The starting design is a 123-residue nanobody, and its target is a DUF2147 domain-containing protein from Alphaproteobacteria. The nanobody has no reliably modelled position on the target, so its contacts are uncertain. All structures and binding outcomes here are computed, with no experiment behind them.

Target: MTRFLSWAAALGLAALTAAPALAASASPVGSWEVTTGEARYKITACGDNGELCAKLIWLRDDQRTEQNLAVLNKYVVRGAEQTTANEWQGNVLFDGKAYEGRMTLKSTNYMTLKGCSGILCQTYQLTRI

Starting nanobody: QVQLQESGGGLVQAGGSLRLSCTASGRTFSLYAMGWFRQAPGKEREFVATVNPYGTSTDYADSVKGRFTISRDNAKNTVYLQMNSLKPEDTAVYYCAAAENTPSFAPIKFDYWGQGTQVTVSS

Predicted complex (target, then binder):
Amino acid sequence: MTRFLSWAAALGLAALTAAPALAASASPVGSWEVTTGEARYKITACGDNGELCAKLIWLRDDQRTEQNLAVLNKYVVRGAEQTTANEWQGNVLFDGKAYEGRMTLKSTNYMTLKGCSGILCQTYQLTRI
Amino acid sequence: QVQLQESGGGLVQAGGSLRLSCTASGRTFSLYAMGWFRQAPGKEREFVATVNPYGTSTDYADSVKGRFTISRDNAKNTVYLQMNSLKPEDTAVYYCAAAENTPSFAPIKFDYWGQGTQVTVSS
């Protein structure tokens, strides 16, 4: 009556390399306002590899100079690529030129945007809206 | 379009403190990022500090980090440079400068300059 020979040939697939748990971080995608209320930006996905773009979508009345209106509803950051869990780097676009730009997500609802030429930089603090 | 006037320079002993002020007139002050530059005799003008139009973001030259603080009071159209732990190498003419705000995050271009105020740090 019946022999039970169980072949325990479990060739373990050691292929479960968990990707880093970057999915726990909030995304910069969404709408943002400078903490002092001067301007609002919309951040969207804009490339095939998770690149981000930022569009200036609103100016407070006292910021609606001729220079600033020229960039309203236009992209001011293009093609920002993720460099760390909370940081993206891409181009700041101004007057037909591209400058180094950095988005840093400080928390789910707080971030900074920074543009530089050498040591001269401009940084904005933003809250999600 | 904006006119700038520095004050508060003078002679101070090494290790001492001094506060510079710069008052703006002409155009709306909150349209401008503000900066301080300095020029020692026989040297090129160098960057010291900058503050955004809103007073919420600052940057400093490495040589002054932790010793100098830039701030602004938009109600008084005034930018300040608090200088602590002064050294003889801080001796220079200090210039206030202004740049129009750009919501595109482009680098700051300083087009407007004050006349300068002398700071002398004795050993």
């Amino acid at each position: 009556m019946t022999r039970f020979l169980s072949w325990a040939a479990a060739l373990g697939l050691a292929a479960l390399t968990a990707a880093p748990a970057l999915a726990a971080s909030a995304s910069p995608v969404g709408s943002w306002e400078v903490t002092t209320g001067e301007a609002r930006y919309k951040i969207t996905a804009c490339g095939d590899n998770g690149e981000l773009c930022a569009k200036l979508i609103w100016l407070r009345d006292d910021q609606r100079t001729e220079q600033n209106l020229a960039v309203l509803n236009k992209y001011v950051v293009r093609g920002a690529e993720q460099t760390t869990a909370n940081e993206w780097q891409g181009n700041v676009l101004f007057d037909g030129k591209a400058y180094e730009g950095r988005m840093t997500l400080k928390s789910t609802n707080y971030m900074t945007l920074k543009g530089c030429s050498g040591i001269l930089c401009q940084t904005y603090q933003l809250t999600r809206i | 379009q904006v006119q700038l006037q520095e004050s508060g320079g003078g002679l101070v002993q090494a290790g001492g403190s001094l506060r510079l002020s710069c008052t703006a007139s002409g155009r709306t002050f909150s349209l401008y990022a503000m900066g301080w530059f300095r020029q020692a005799p026989g040297k090129e003008r160098e960057f010291v500090a900058t503050v955004n139009p809103y007073g919420t973001s600052t940057d400093y030259a490495d040589s002054v980090k932790g010793r100098f603080t830039i701030s602004r009071d938009n109600a008084k159209n005034t930018v300040y440079l608090q200088m602590n732990s002064l050294k003889p190498e801080d001796t220079a003419v200090y210039y206030c400068a202004a740049a129009e705000n750009t919501p595109s995050f482009a680098p700051i271009k300083f087009d407007y300059w004050g006349q300068g105020t002398q700071v002398t740090v004795s050993s």

Numbering runs sequentially along each chain, not by an antibody scheme. Mutations are always in the binder, and each variant is compared with the baseline, the best design up to that point.

## Variant 1

Binder S104 is a small polar CDR3 residue with no established contacts. Is the S104→L variant predicted to bind the target worse?

Result: Yes, worse. With the larger, hydrophobic leucine the placement stays uncertain, so contacts offer no explanation.

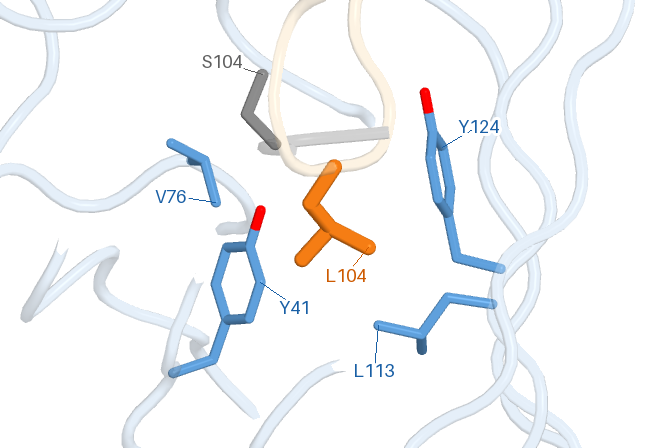
S104→L near target Y41, V76 and Y124, with the old binder overlaid on the new pose; the old side chain is gray, the new one orange and target residues blue. Only one of the repeated predictions is pictured each time, with dashes for its possible hydrogen bonds; a bond that most other predictions lack is treated as absent in the text.

## Variant 2

How would predicted binding shift if the same serine took on a negative charge, through S104→E?

Result: It would likely weaken. Glutamate also leaves the pose unresolved, and the cause is unclear.

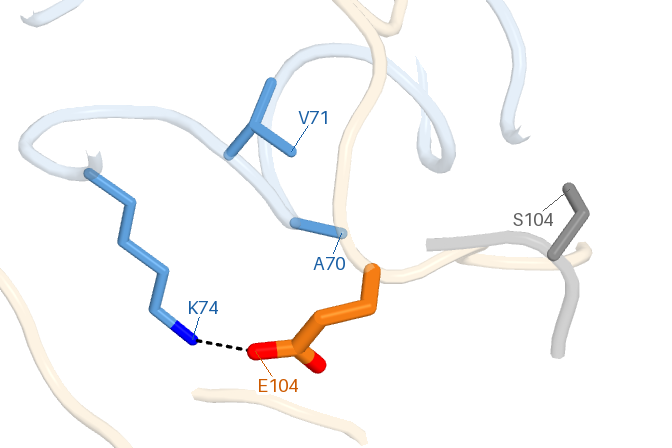
S104→E near target A70, V71 and K74, with the old binder overlaid on the new pose.

## Variant 3

CDR3's A106 has no known partner either. Quick check on A106→M: predicted gain, loss or wash?

Result: Loss. The long, flexible methionine brings no dependable placement to interpret.

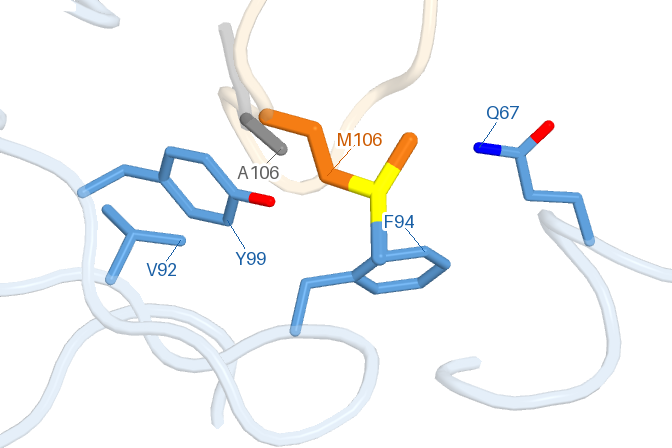
A106→M near target Q67, V92, F94 and Y99.

## Variant 4

L31 in CDR1, T56 in CDR2 and F105 in CDR3 all lack established contacts. Should L31→V/T56→D/F105→V be considered a predicted downgrade?

Result: Yes, a downgrade. Two hydrophobic side chains shrink and a charge appears, but the pose stays uncertain and no single mutation can be blamed.

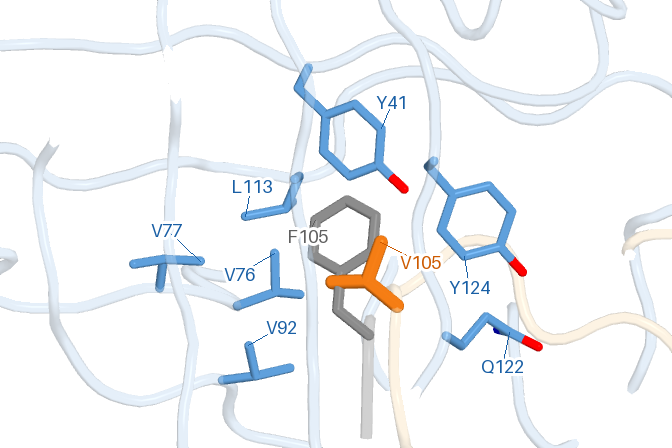
F105→V near target Y41, V76, V92 and L113.

## Variant 5

I108 in CDR3 likewise has no clear partner. Is the I108→V variant expected to bind worse?

Result: No, about equally. Removing one carbon leaves the binder just as hard to place.

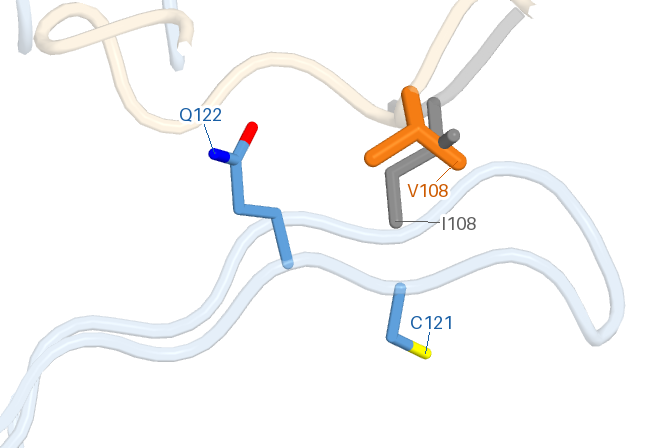
I108→V near target C121 and Q122.

## Variant 6

N101 is a polar CDR3 residue without defined contacts. How would predicted binding shift with N101→Y?

Result: It would probably strengthen. A credible pose emerges, with Y101 hydrogen-bonding to E38 in a target loop and lying against both E38 and strand residue Y124. A broad ring with a polar tip plausibly anchors CDR3 here. This variant becomes the baseline.

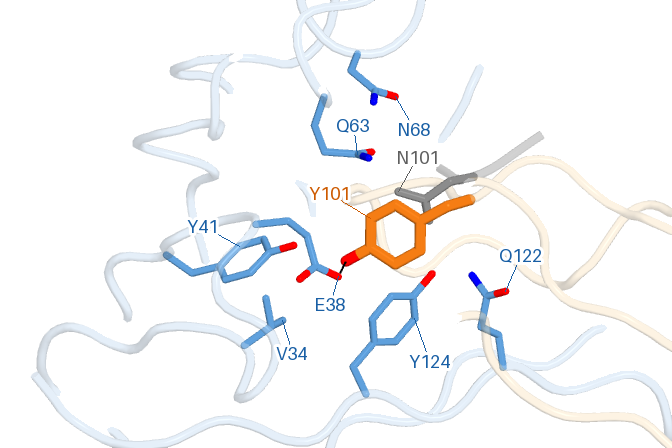
N101→Y near target E38, Q63 and Y124.

## Variant 7

Binder S104 now rests against target V76 and F94. S104→L in this setting: predicted gain, loss or wash?

Result: Loss. The pose becomes unreliable again. Although the neighbors are hydrophobic, there may be too little room for leucine, which would also fit the earlier losses with larger residues here.

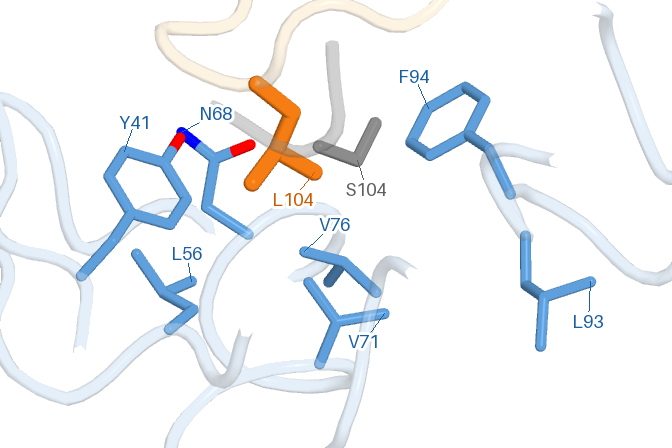
S104→L near target V71, V76 and F94.

## Variant 8

Binder Y101 hydrogen-bonds to target E38 and touches Y124. Should Y101→K count as a predicted downgrade?

Result: Yes, a downgrade. The defined pose is lost. Lysine could in principle pair with E38, but charge apparently cannot replace tyrosine's shape and hydroxyl.

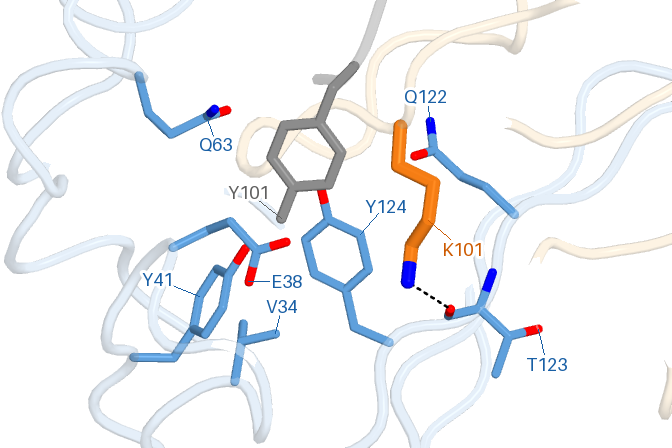
Y101→K near target E38, Q63 and Y124.

## Variant 9

S57 in CDR2 only grazes target strand residue T123. Is the S57→Q variant predicted to bind worse?

Result: No, about equally. Glutamine hydrogen-bonds to the side chain and backbone of T123, while binder I108 loses contact with target C121. These changes may cancel, and the baseline keeps serine.

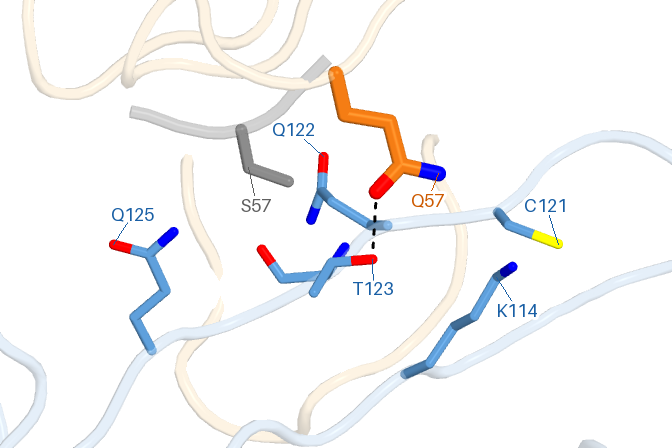
S57→Q near target Q122, T123 and Q125.

## Variant 10

P103 in CDR3 touches target L56, L59 and N68, and its backbone hydrogen-bonds to target Y41. How would predicted binding shift with P103→L?

Result: It would probably strengthen greatly. Leucine fits against target E38, A39, L59, Q63, N68 and Y124, keeps the Y41 bond and adds a backbone bond to N68. It likely fills the pocket better and, unlike proline, has a backbone NH to donate.

In CDR2, Y54 gains a hydrogen bond to target Q63 and S57 one to the T123 backbone, though binder S104 and I108 give up some contacts. P103→L joins the baseline.

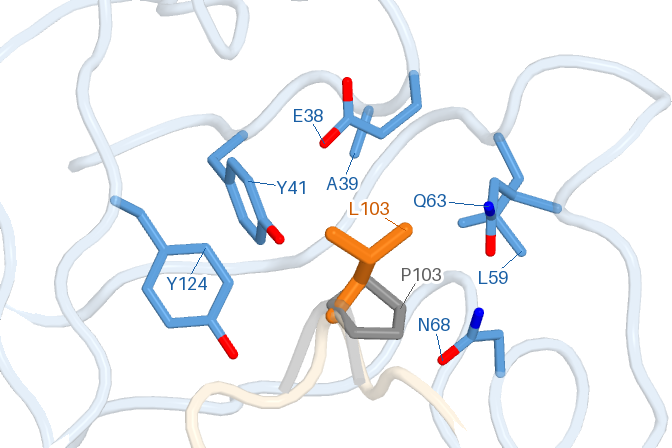
P103→L near target A39, Y41, L59 and N68.

## Variant 11

Binder S57 now hydrogen-bonds to the backbone of target T123. S57→D: predicted gain, loss or wash?

Result: Loss. Aspartate only brushes T123, and binder Y101 loses its hold on target E38 and Q63. Those losses probably outweigh a new contact between binder I108 and target Q122.

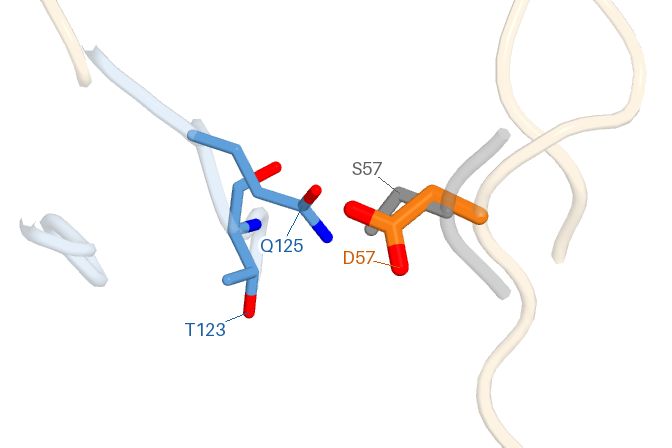
S57→D near target T123 and Q125.

## Variant 12

A33 in CDR1 has no lasting contact, S57 bonds to the target T123 backbone, and A106 touches target F94. Should A33→I/S57→D/A106→G be considered a predicted downgrade?

Result: No, an upgrade. I33 reaches target Q122, D57 hydrogen-bonds to Q122 and the T123 backbone, and G106 just skims V92 and F94. Binder L31 also meets target T65, while binder P107 leaves S117.

Since S57→D alone was unfavorable, its companions may help seat the aspartate, but their separate contributions are unknown. All three mutations enter the baseline.

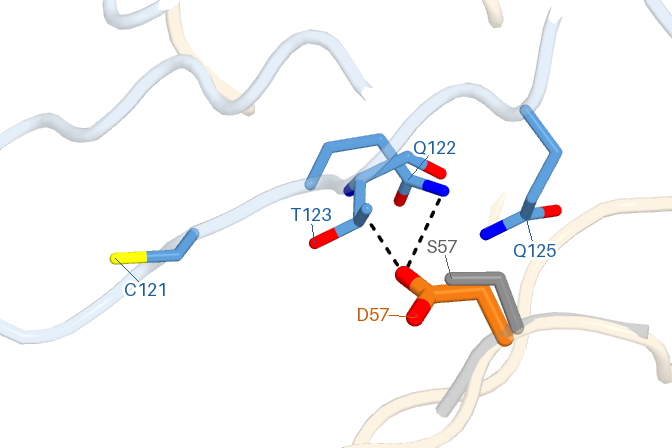
S57→D near target Q122, T123 and Q125.

## Variant 13

Binder L103 fills the pocket lined by target E38, A39, L59, Q63 and N68. Is the L103→R variant expected to bind worse?

Result: Yes, far worse. Arginine forms a salt bridge with E38 and a hydrogen bond to Q63, but binder Y101 loses its E38 bond, and CDR2 loses bonds to target R60 and T123. Arginine may compete with Y101 while pushing a charge into a partly hydrophobic pocket.

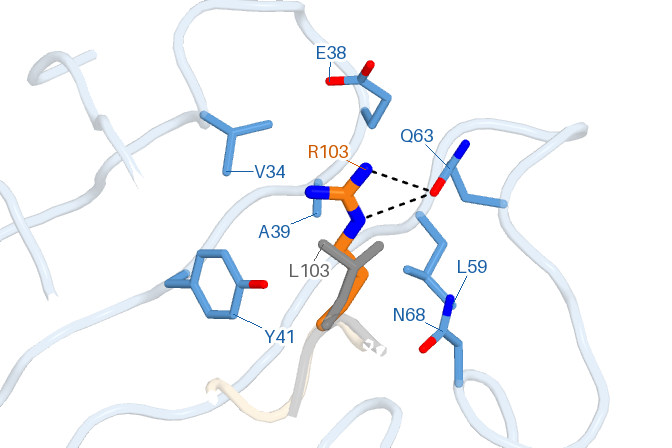
L103→R near target E38, A39, L59 and Q63.

## Variant 14

Y54 in CDR2 lies against target loop residues T36 and E38 and hydrogen-bonds to R60 and Q63. How would predicted binding shift with Y54→Q?

Result: It would likely weaken. Glutamine still touches T36 and bonds to E38, but the R60 and Q63 bonds disappear, and binder D57 leaves target T123. Tyrosine's reach probably helps tie these loops together.

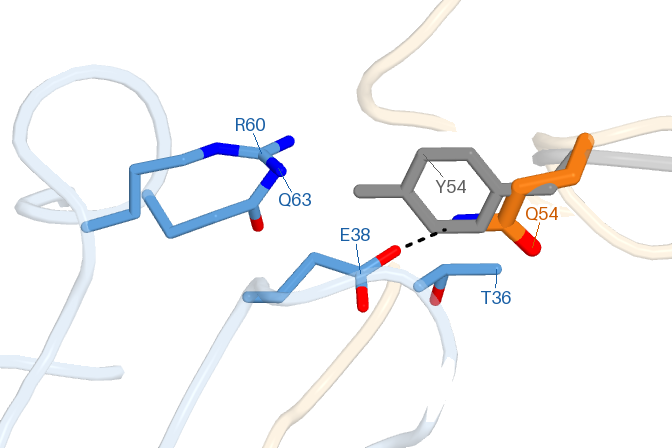
Y54→Q near target T36, E38, R60 and Q63.

## Variant 15

F105 in CDR3 nestles among target strand residues Y41, V76, V77, V92, L113 and Y124. F105→Y: predicted gain, loss or wash?

Result: A large loss. Tyrosine keeps most of these neighbors but loses Y41, and CDR2's bonds to target R60 and T123 break. The added hydroxyl finds no hydrogen-bond partner, so burying it in this greasy pocket is probably costly.

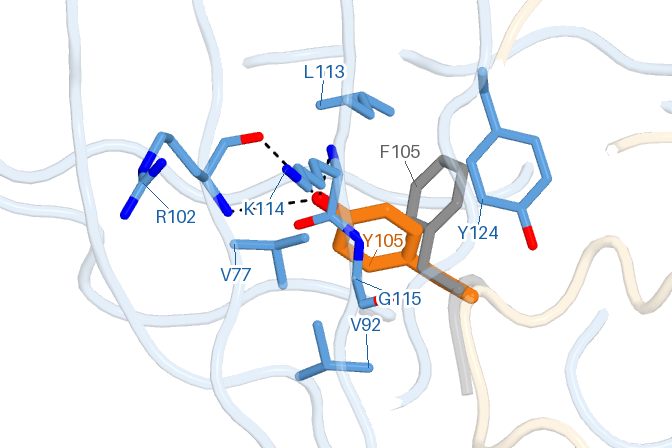
F105→Y near target V77, V92, L113 and Y124.

## Variant 16

Binder Y101 bonds to target E38 and also touches Q63 and Y124. Should Y101→F count as a predicted downgrade?

Result: Yes, a severe one. The binder can no longer be placed reliably. Only the hydroxyl is missing, which suggests that the E38 bond is central and a ring alone is insufficient.

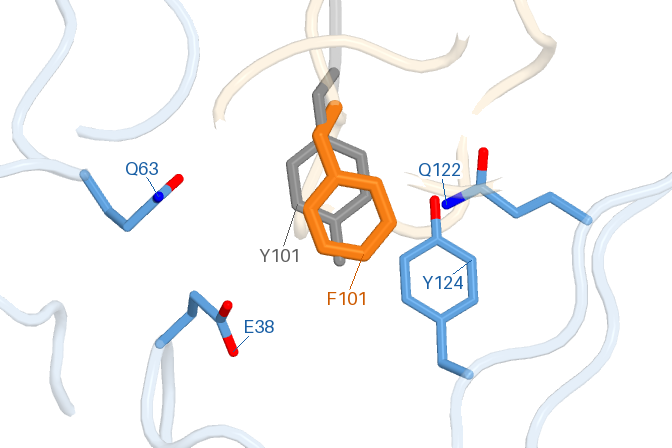
Y101→F near target E38, Q63 and Y124.

## Variant 17

In CDR3, Y101 holds target E38, T102 touches target Q67 and bonds through its backbone to Y124, and F105 fills the hydrophobic pocket. Is the Y101→N/T102→I/F105→L variant predicted to bind worse?

Result: Yes, far worse. N101 bonds to target Q63, N68 and Y124 but not E38, I102 trades Q67 for Q122, and L105 no longer reaches Y41, V76 or V77. Losing both rings is a plausible cause, though the three mutations cannot be separated.

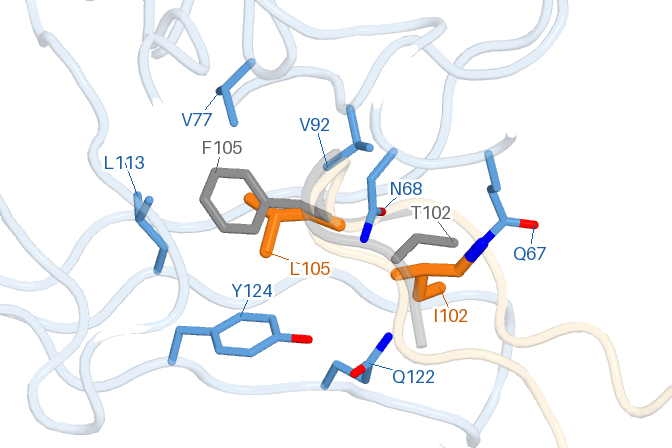
F105→L and T102→I near target V92, L113, Q122 and Y124.

## What the target favors

The best design is variant 12, carrying A33→I/S57→D/N101→Y/P103→L/A106→G. It is predicted to bind far better than the start, with moderate confidence in its interface.

Final nanobody: QVQLQESGGGLVQAGGSLRLSCTASGRTFSLYIMGWFRQAPGKEREFVATVNPYGTDTDYADSVKGRFTISRDNAKNTVYLQMNSLKPEDTAVYYCAAAEYTLSFGPIKFDYWGQGTQVTVSS

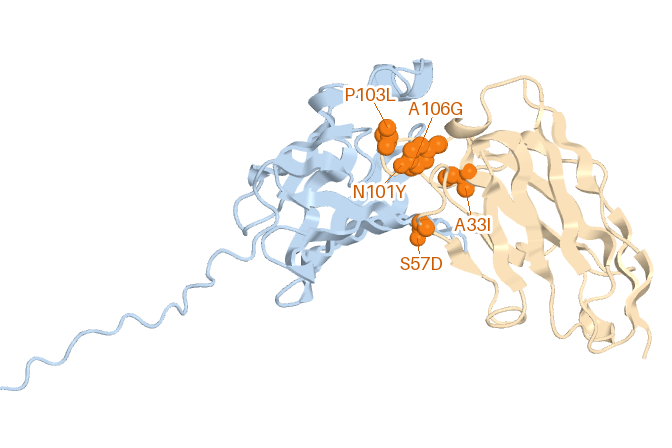
The final complex, with the target pale blue, the binder pale orange and side chains that differ from the start as orange spheres.

The predictions favor an interface carried by CDR3: tyrosine at 101 to bond with target E38, leucine at 103 in the pocket beside target A39 and L59, and phenylalanine at 105 in the hydrophobic pocket around target V77, V92 and L113. Small serine is preferred at 104.

In CDR2, they favor tyrosine at 54, reaching target R60 and Q63. D57 engages target Q122 and T123, but is favored only in the company of I33 and G106. Binder F47, I108 and F110 add hydrophobic contact around target L120.

They argue against removing the hydroxyl at 101 or adding one at 105, placing a positive charge at 101 or 103, and enlarging 104. A new polar bond is no guarantee of a predicted gain when existing contacts are lost with it.